The target is small ribosomal subunit protein bS6 from Myxococcia, and the binder is an antibody Fv.

Target sequence: MNLREYETLYILKPDLPDDQVAKLNERLTGVLGREGARILRLDVWGRKKLAYEVRKNPKGLYVHLSYLSQPQVVAEFERNLRVIESVIKYQTIRIADNVDVEERLRRQEAEDRLRAAEEARRAAEGPKVTESISETSEDNPREARSQKTSDSEAGEGRKDEAEFEGRKED

Starting design: VH: QVQLKESGPGLVAPSQSLSITCTVSGFSLTGYGVSWIRQPPGKGLEWLGVIWTLGKTKYNSAFLSRLSISKDNSKSQVFLKMNSLQTDDTAIYYCVRDDYFTLDVWGAGTTVTVSS VL: DVLMTQTPLSLPVSLGDQASISCRSSQSLLDYNGISLLEWYLQKPGQSPQLLIYKASNRASGVPDRFSGSGSGTDFTLKINRVEAEDLGLYYCFQNLRSPYTFGGGTKLEIK

Predicted structure:
């Protein structure tokens, strides 16, 4: 099965209560799941200052979502983001084409297990070992080379899609 | 056709654990959450908790210490486990499709009686 | 916790009557976008509950138009314009704004 890998960053109003953030993330992951996407990871990055105000908000709550889907699913997902008032900004990039879904999912599972094991080691060891580290704070964004736009589909919005797919709600 | 079906033990002794399996069909657990709700005899409905599409759970704080919800997407099954049962845990237990903001499709329920 | 108070507890009617059931919440049910997260359910005798109304006033698919929901914030009403035999049973309101999500105590719609 051939899907593409996408990442969507969306920014929420900073005063949205945590329970409502969780419900919104469930709504959005539900949209993707019902359209046949496979979600790799959802991360709430936290509330951050914006480089400029967006809809009069100097801060925003950042959520990062990585998934595998057909391109038309992205259009439907972004349509859902556009109509949600508490979503103040979003951007999607295409990370890869022609992805082997089962292999990519196995790789994600392996990464998740490694992350969980590392967190468990840190919790168990505490700071009792070694001072050998003046490890710099490295940040993960050094992977930024994949900032190329999702192409995407130039002119896509008008090719629509899926108003029929979204009908399940009623 | 969307369906949820609960399968539980029927009778459980006090202080023991309850395990109920909800088997779903007609929809994917990657697209919908599932809530658990119970109804004691002659009483109203009580929300117990939910499991969301990515496996995150939320519990009613009254049950937080003894309730666990998990799922297996590939088997289309959701599991409820509740420890330390007492007689007032006697109820019909429902699993319910949760399309965030609505509990739109309910199982038929399974009766659990806690009695010595 | 959000307390949901339904009145009346029991509502005896004749077929064809209008019926009105009240639900009051101890806190506002308006979400961040101004939508009231209040639902109504009917549990017919011997059956599991079924969704009638969501977001205070929207009828679920297949629900007859003799059912209508109204209200906002803390005060909500379910109306049934012409009660039919299949409308008899227990009615519950439900809030899903704040965990733990909570039901009202129920109103029994029954024949006089």
């Amino acid at each position: 099965m051939n899907l593409r890998e996408y990442e969507t960053l969306y920014i929420l109003k900073p005063d949205l209560p945590d329970d409502q953030v969780a419900k919104l993330n469930e709504r959005l992951t539900g949209v993707l799941g019902r359209e046949g996407a496979r979600i790799l990871r959802l991360d709430v990055w936290g509330r951050k200052k914006l480089a400029y105000e967006v809809r009069k908000n100097p801060k925003g709550l950042y959520v990062h979502l990585s998934y595998l889907s057909q391109p038309q699913v992205v259009a439907e997902f972004e349509r859902n983001l556009r109509v949600i008032e508490s979503v103040i900004k979003y951007q999607t990039i295409r990370i890869a084409d022609n992805v082997d879904v089962e292999e990519r999912l196995r790789r994600q599972e392996a990464e998740d297990r490694l992350r969980a094991a590392e967190e468990a080691r840190r919790a168990a060891e505490g700071p009792k070992v070694t001072e050998s580290i003046s490890e710099t704070s490295e940040d993960n964004p050094r992977e930024a080379r994949s900032q190329k736009t999702s192409d995407s589909e130039a002119g896509e919005g008008r090719k629509d899609e899926a108003e029929f797919e979204g009908r399940k709600e009623d | 056709q969307v369906q949820l079906k609960e399968s539980g033990p029927g009778l459980v002794a006090p202080s023991q654990s309850l395990s109920i399996t909800c088997t779903v069909s007609g929809f994917s657990l990657t697209g919908y959450g599932v809530s658990w709700i119970r109804q004691p005899p002659g009483k109203g409905l009580e929300w117990l908790g939910v499991i969301w599409t990515l496996g995150k759970t939320k519990y009613n704080s009254a049950f937080l210490s003894r309730l666990s919800i998990s799922k297996d997407n590939s088997k289309s099954q959701v599991f409820l486990k509740m420890n330390s049962l007492q007689t007032d845990d006697t109820a019909i237990y429902y699993c319910v499709r949760d399309d965030y903001f609505t509990l739109d499709v309910w199982g038929a329920g399974t009766t659990v009686t806690v009695s010595s | 916790d959000v307390l949901m108070t339904q009145t009346p507890l029991s509502l005896p009617v004749s077929l064809g009557d209008q019926a009105s059931i009240s639900c009051r919440s101890s806190q506002s049910l308006l979400d961040y976008n101004g939508i009231s997260l209040l639902e109504w359910y009917l549990q017919k005798p011997g059956q599991s509950p079924q969704l009638l109304i969501y977001k205070a006033s929207n009828r679920a698919s297949g629900v007859p138009d003799r059912f209508s929901g109204s209200g906002s914030g803390t005060d909500f009403t379910l109306k049934i314009n012409r009660v039919e035999a299949e409308d008899l049973g227990l009615y519950y309101c439900f809030q899903n704004l704040r965990s733990p999500y909570t039901f009202g105590g129920g109103t029994k719609l029954e024949i006089k």

The starting site centres on a target helix running from about Asp19 to Arg34, with Ile39 on a neighbouring strand and loops around Asp15 and Ser86. Numbering is sequential along each chain, and residues labelled heavy or light belong to the antibody. Every structure and binding effect here comes from computational prediction, not measurement. The baseline is the best design so far.

## Design 1: heavy Leu54Thr/Phe101Ile

Heavy Leu54 packs against target Thr29 and Ile39, while heavy Phe101 has no steady contact. When both mutations are applied, predicted binding weakens sharply, and no reliable pose emerges. Polar threonine may suit the Ile39 patch poorly, but either mutation could be responsible.

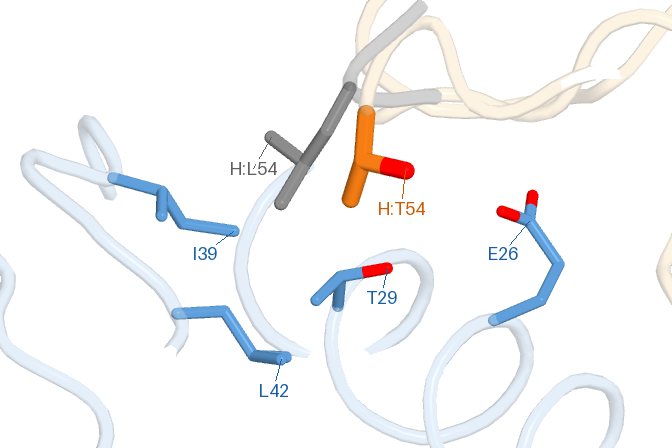
Heavy Leu54Thr on the earlier pose near target Thr29 and Ile39, with the old side chain gray, the new one orange and target residues blue. Each close-up shows one of several predicted models, with close polar atoms joined by dashes; the text counts only contacts that most of the models share.

## Design 2: heavy Tyr32Trp

Heavy Tyr32 lies against target Arg34. With tryptophan in place, the binder is predicted to outperform the baseline, so the mutation is kept. Trp32 still packs on Arg34, and its broader ring may suit the flat guanidinium group. The pose also shifts, bringing heavy Phe101 onto target Lys23 and giving light Tyr32 a backbone hydrogen bond with target Gln20.

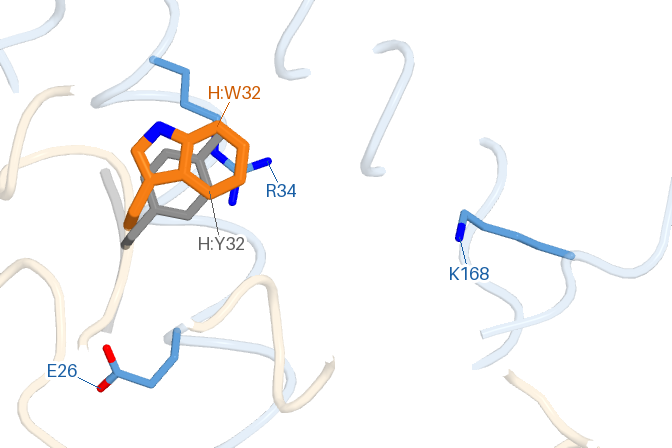
Heavy Tyr32Trp with target Glu26 and Arg34.

## Design 3: heavy Trp32Met/Asp99Thr and light Tyr101Arg

Heavy Trp32 packs on target Arg34, heavy Asp99 forms a salt bridge with it, and light Tyr101 grazes target Asp19 and Lys23. Predicted affinity comes out far worse. In a different pose, Met32 still meets Arg34, Thr99 trades the salt bridge for a backbone hydrogen bond, and light Arg101 sits near target Lys168. The lost ring, lost charge pair and new repulsion could all contribute.

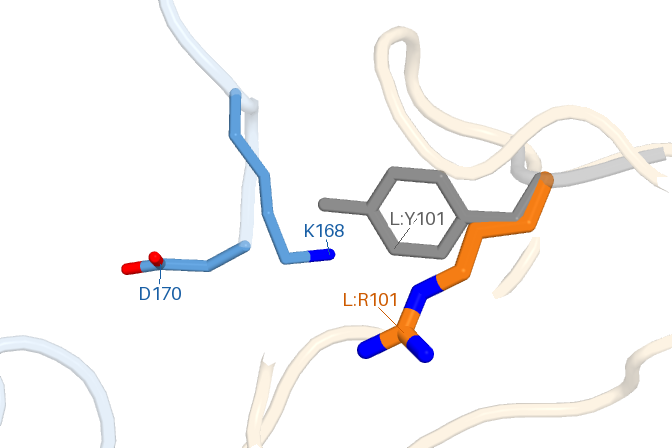
Light Tyr101Arg near target Lys168 and Asp170, with the old binder laid onto the new pose.

## Design 4: heavy Thr30Ser and light Tyr101Phe

Heavy Thr30 only brushes target Thr29 and Gly33, and light Tyr101 is similarly marginal at Asp19 and Lys23. With these mutations, binding should weaken greatly, and there is no dependable pose. Such light contacts don't explain the drop, although the light Tyr101 hydroxyl may matter, since that residue hydrogen-bonds to target Asp19 in the starting design.

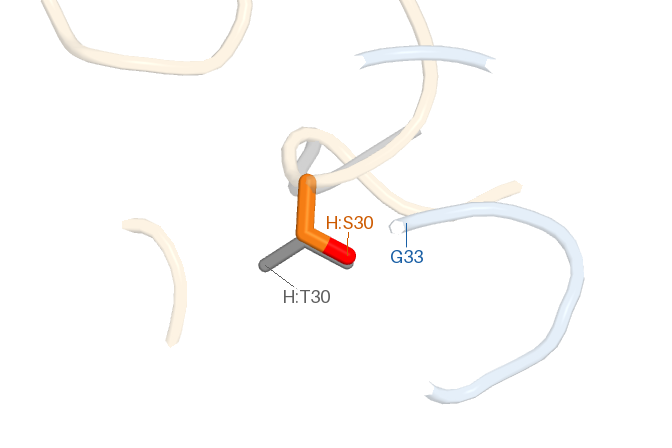
Heavy Thr30Ser on the earlier pose, beside target Gly33.

## Design 5: heavy Tyr100Gly

Heavy Tyr100 rests on target Lys23 and Arg27. With glycine there, the binder falls far below the baseline in the prediction and has no convincing pose. Glycine probably removes useful packing against those long basic side chains, and it may loosen CDR-H3.

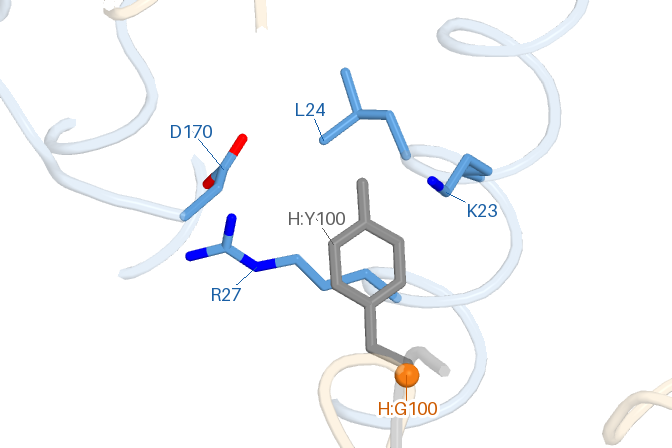
Heavy Tyr100Gly on the earlier pose, near target Lys23 and Arg27.

## Design 6: heavy Leu54Met

Heavy Leu54 sits on target Thr29 and Ile39. Predicted affinity worsens. Met54 keeps both contacts and reaches target Arg41 and Leu42, but the pose shifts, and heavy Tyr100 leaves target Lys23 while picking up Arg34. The longer side chain may pull the binder out of register.

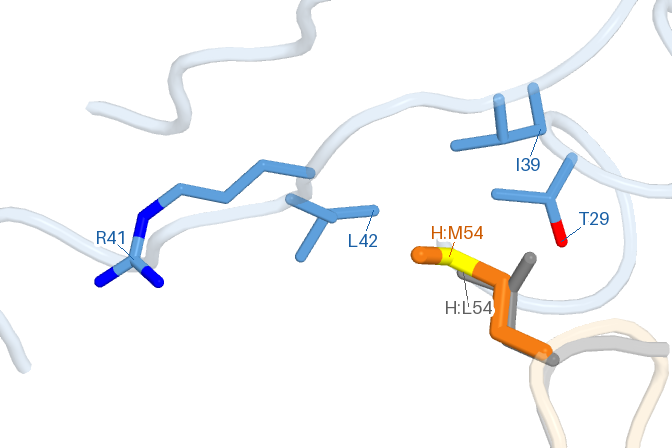
Heavy Leu54Met with target Thr29, Ile39, Arg41 and Leu42.

## Design 7: heavy Thr30Phe/Trp32Tyr/Leu54Val

Heavy Thr30 skims target Thr29 and Gly33, heavy Trp32 covers Arg34, and heavy Leu54 meets Thr29 and Ile39. When all three change, predicted binding strengthens, making this the baseline. In a shifted pose, Phe30 packs on target Arg38, while the restored Tyr32 and smaller Val54 keep their partners. The new ring-on-arginine contact is a plausible contributor, but no mutation is isolated.

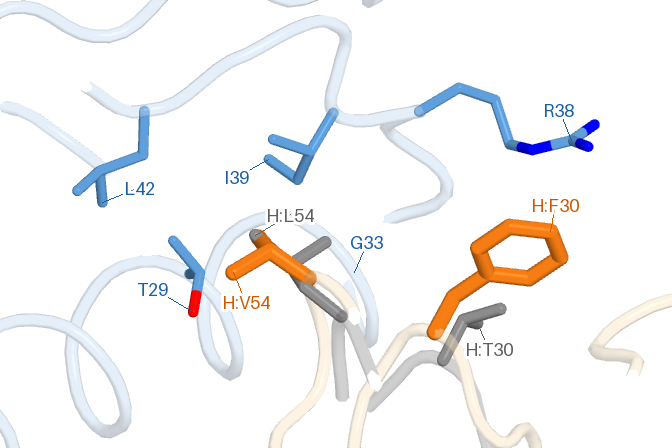
Heavy Leu54Val and Thr30Phe with target Thr29, Arg38 and Ile39.

## Design 8: heavy Lys56Leu and light Asn33Asp

Heavy Lys56 has no stable partner, and light Asn33 just reaches target Glu85 and Ser86. With both mutations in place, the binder is expected to beat the baseline, and both carry forward. The pose shifts, and light Asp33 hydrogen-bonds to the backbone and side chain of target Ser86, while heavy Leu56 grazes Ala22 and Asn140. The carboxylate may anchor that loop, though removing the lysine could also help.

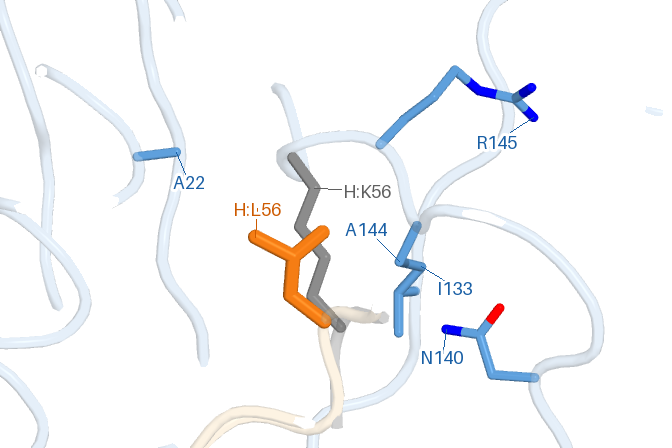
Heavy Lys56Leu near target Ala22 and Asn140, with the old binder laid onto the new pose.

## Design 9: heavy Gly31Lys/Tyr100Arg

Heavy Gly31 makes a backbone hydrogen bond with target Arg34. Heavy Tyr100 makes one with Lys23 and packs on Lys23 and Arg27. Modelled affinity drops steeply, with no trustworthy pose. Both mutations put positive charge beside basic target residues, so repulsion is a likely cause.

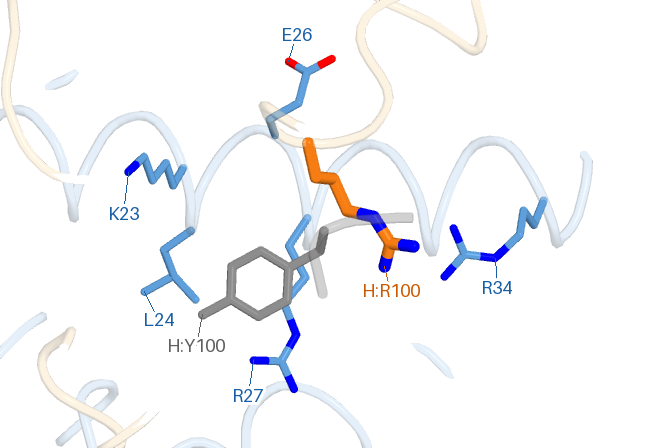
Heavy Tyr100Arg near target Lys23, Arg27 and Arg34.

## Design 10: heavy Tyr32Glu

Heavy Tyr32 packs on target Arg34. When glutamate replaces it, binding should weaken. Glu32 does form a salt bridge with Arg34, but the pose shifts, costing the hydrogen bonds from heavy Tyr100 to the target's Lys23 and from light Asp33 to the Ser86 side chain. An exposed charge pair seems worth less here than aromatic packing.

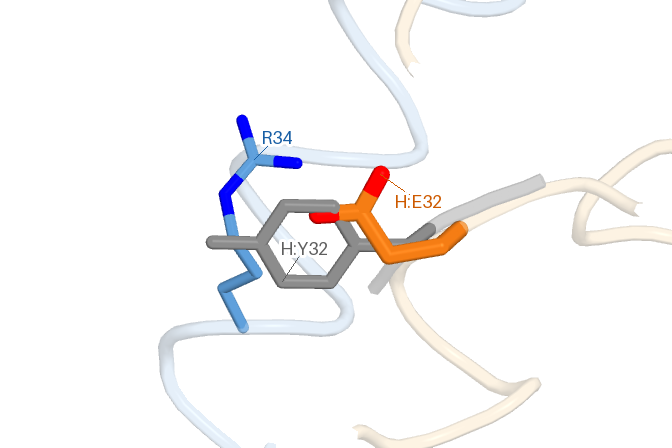
Heavy Tyr32Glu with target Arg34.

## Design 11: heavy Phe30Trp/Leu56Phe

Heavy Phe30 lies on target Arg38, and heavy Leu56 lightly touches Ala22 and Asn140. With the larger rings, the binder roughly matches the baseline in the prediction, so neither is kept. Trp30 adds target Leu105, Phe56 finds Leu42, and heavy Asp99 pairs with Arg34. However, the shifted pose loses heavy Trp52's packing on target Lys23 and light Asp33's bond to the Ser86 side chain. Gains and losses appear to cancel.

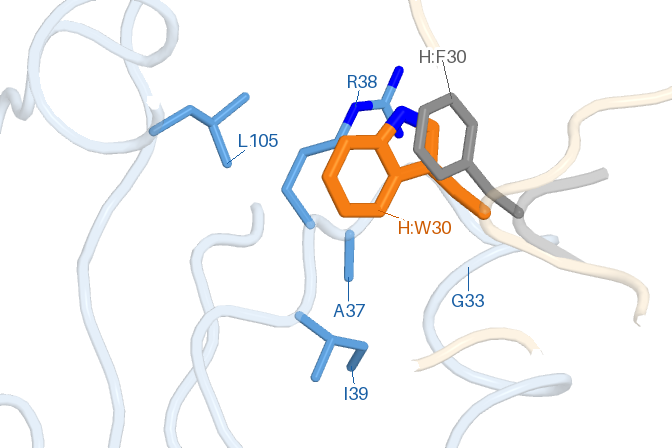
Heavy Phe30Trp with target Arg38 and Leu105.

## Design 12: heavy Lys58Asn and light Tyr32Arg

Heavy Lys58 forms salt bridges with target Asp19 and Glu143. Light Tyr32 packs on target Lys13, Asp15 and Leu16 and hydrogen-bonds to Asp15 and Gln20. Predicted affinity declines. Asn58 hardly reaches Asp19, while Arg32 keeps Leu16 and backbone hydrogen bonds with Asp15 and Gln20 but loses some packing. Both the missing salt bridges and the missing ring may count.

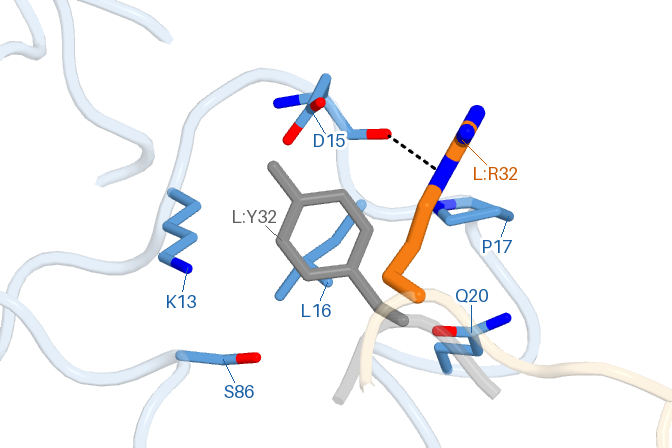
Light Tyr32Arg with target Lys13, Asp15, Leu16 and Gln20.

## Design 13: heavy Val54Ala

Heavy Val54 contacts target Thr29 and Ile39. With this mutation, computed binding weakens. Ala54 only skims the patch, and the shifted pose loses the same hydrogen bonds as design 10. Alanine is probably too small, just as methionine seems too long.

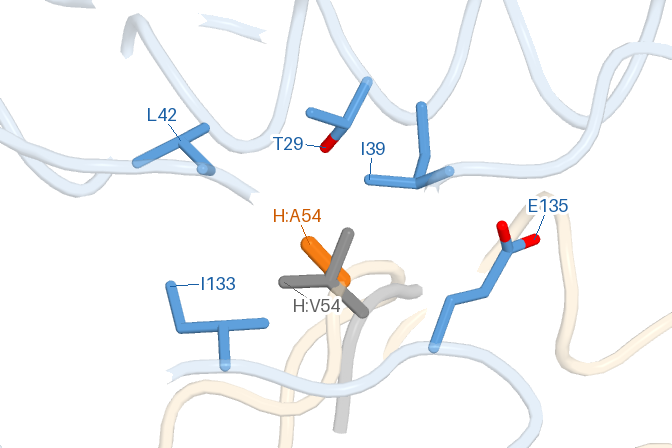
Heavy Val54Ala with target Thr29, Ile39 and Leu42.

## Design 14: heavy Trp52Arg/Thr53His/Leu56Asn

Heavy Trp52 spans target Ala22, Lys23 and Glu26, heavy Thr53 hydrogen-bonds to Glu26 and Thr29, and heavy Leu56 grazes Ala22 and Asn140. With these mutations, the binder is predicted to trail the baseline by a wide margin. The pose is different: Arg52 forms a salt bridge with target Glu26, and His53 and Asn56 also hydrogen-bond to it. These polar contacts apparently cannot replace the original fit, including tryptophan's broad packing.

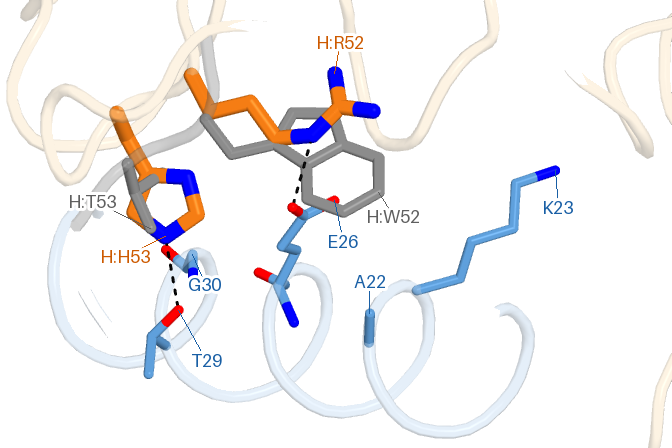
Heavy Thr53His and Trp52Arg with target Glu26, Thr29 and Gly30.

## Design 15: heavy Tyr32Glu/Gly33Asn/Lys58Asn

Heavy Tyr32 rests on target Arg34, heavy Gly33 is just in reach of Glu26, and heavy Lys58 bridges Asp19 and Glu143. Expected affinity is much worse, and no pose is credible. Tyr32Glu is already unfavorable alone, and losing the salt bridges or crowding the glycine position may compound it.

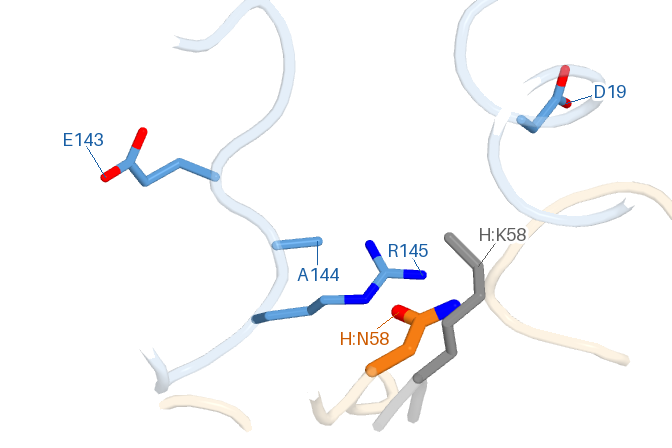
Heavy Lys58Asn near target Asp19 and Glu143.

## What this target wants

Design 8 is the best overall, with a confidently modelled interface and far better predicted binding than the start. It carries heavy Thr30Phe/Leu54Val/Lys56Leu and light Asn33Asp.

Final design: VH: QVQLKESGPGLVAPSQSLSITCTVSGFSLFGYGVSWIRQPPGKGLEWLGVIWTVGLTKYNSAFLSRLSISKDNSKSQVFLKMNSLQTDDTAIYYCVRDDYFTLDVWGAGTTVTVSS VL: DVLMTQTPLSLPVSLGDQASISCRSSQSLLDYDGISLLEWYLQKPGQSPQLLIYKASNRASGVPDRFSGSGSGTDFTLKINRVEAEDLGLYYCFQNLRSPYTFGGGTKLEIK

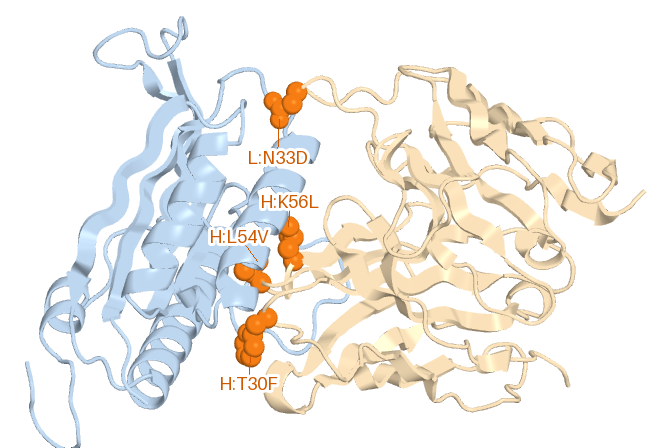
The final complex, with the target pale blue, the binder pale orange and side chains that differ from the start as orange spheres.

The predictions favor aromatic rings against the target's long basic side chains: heavy Tyr100 on Lys23 and Arg27, tyrosine or tryptophan at heavy 32 on Arg34 and, less certainly, heavy Phe30 on Arg38. Heavy 54 suits a medium, branched hydrophobe against target Thr29 and Ile39.

The best model also keeps heavy Trp52 and Thr53 around target Glu26, heavy Lys58 between Asp19 and Glu143, light Tyr32 on the Asp15 loop and light Asp33 at Ser86. These are only changed in combinations, so their individual worth is uncertain.

The predictions argue against stripping the ring from heavy 100, swapping aromatic packing for a salt bridge, or adding positive charge near the target's basic residues. Extra local contacts offer no predicted gain when the pose shifts and gives up established ones.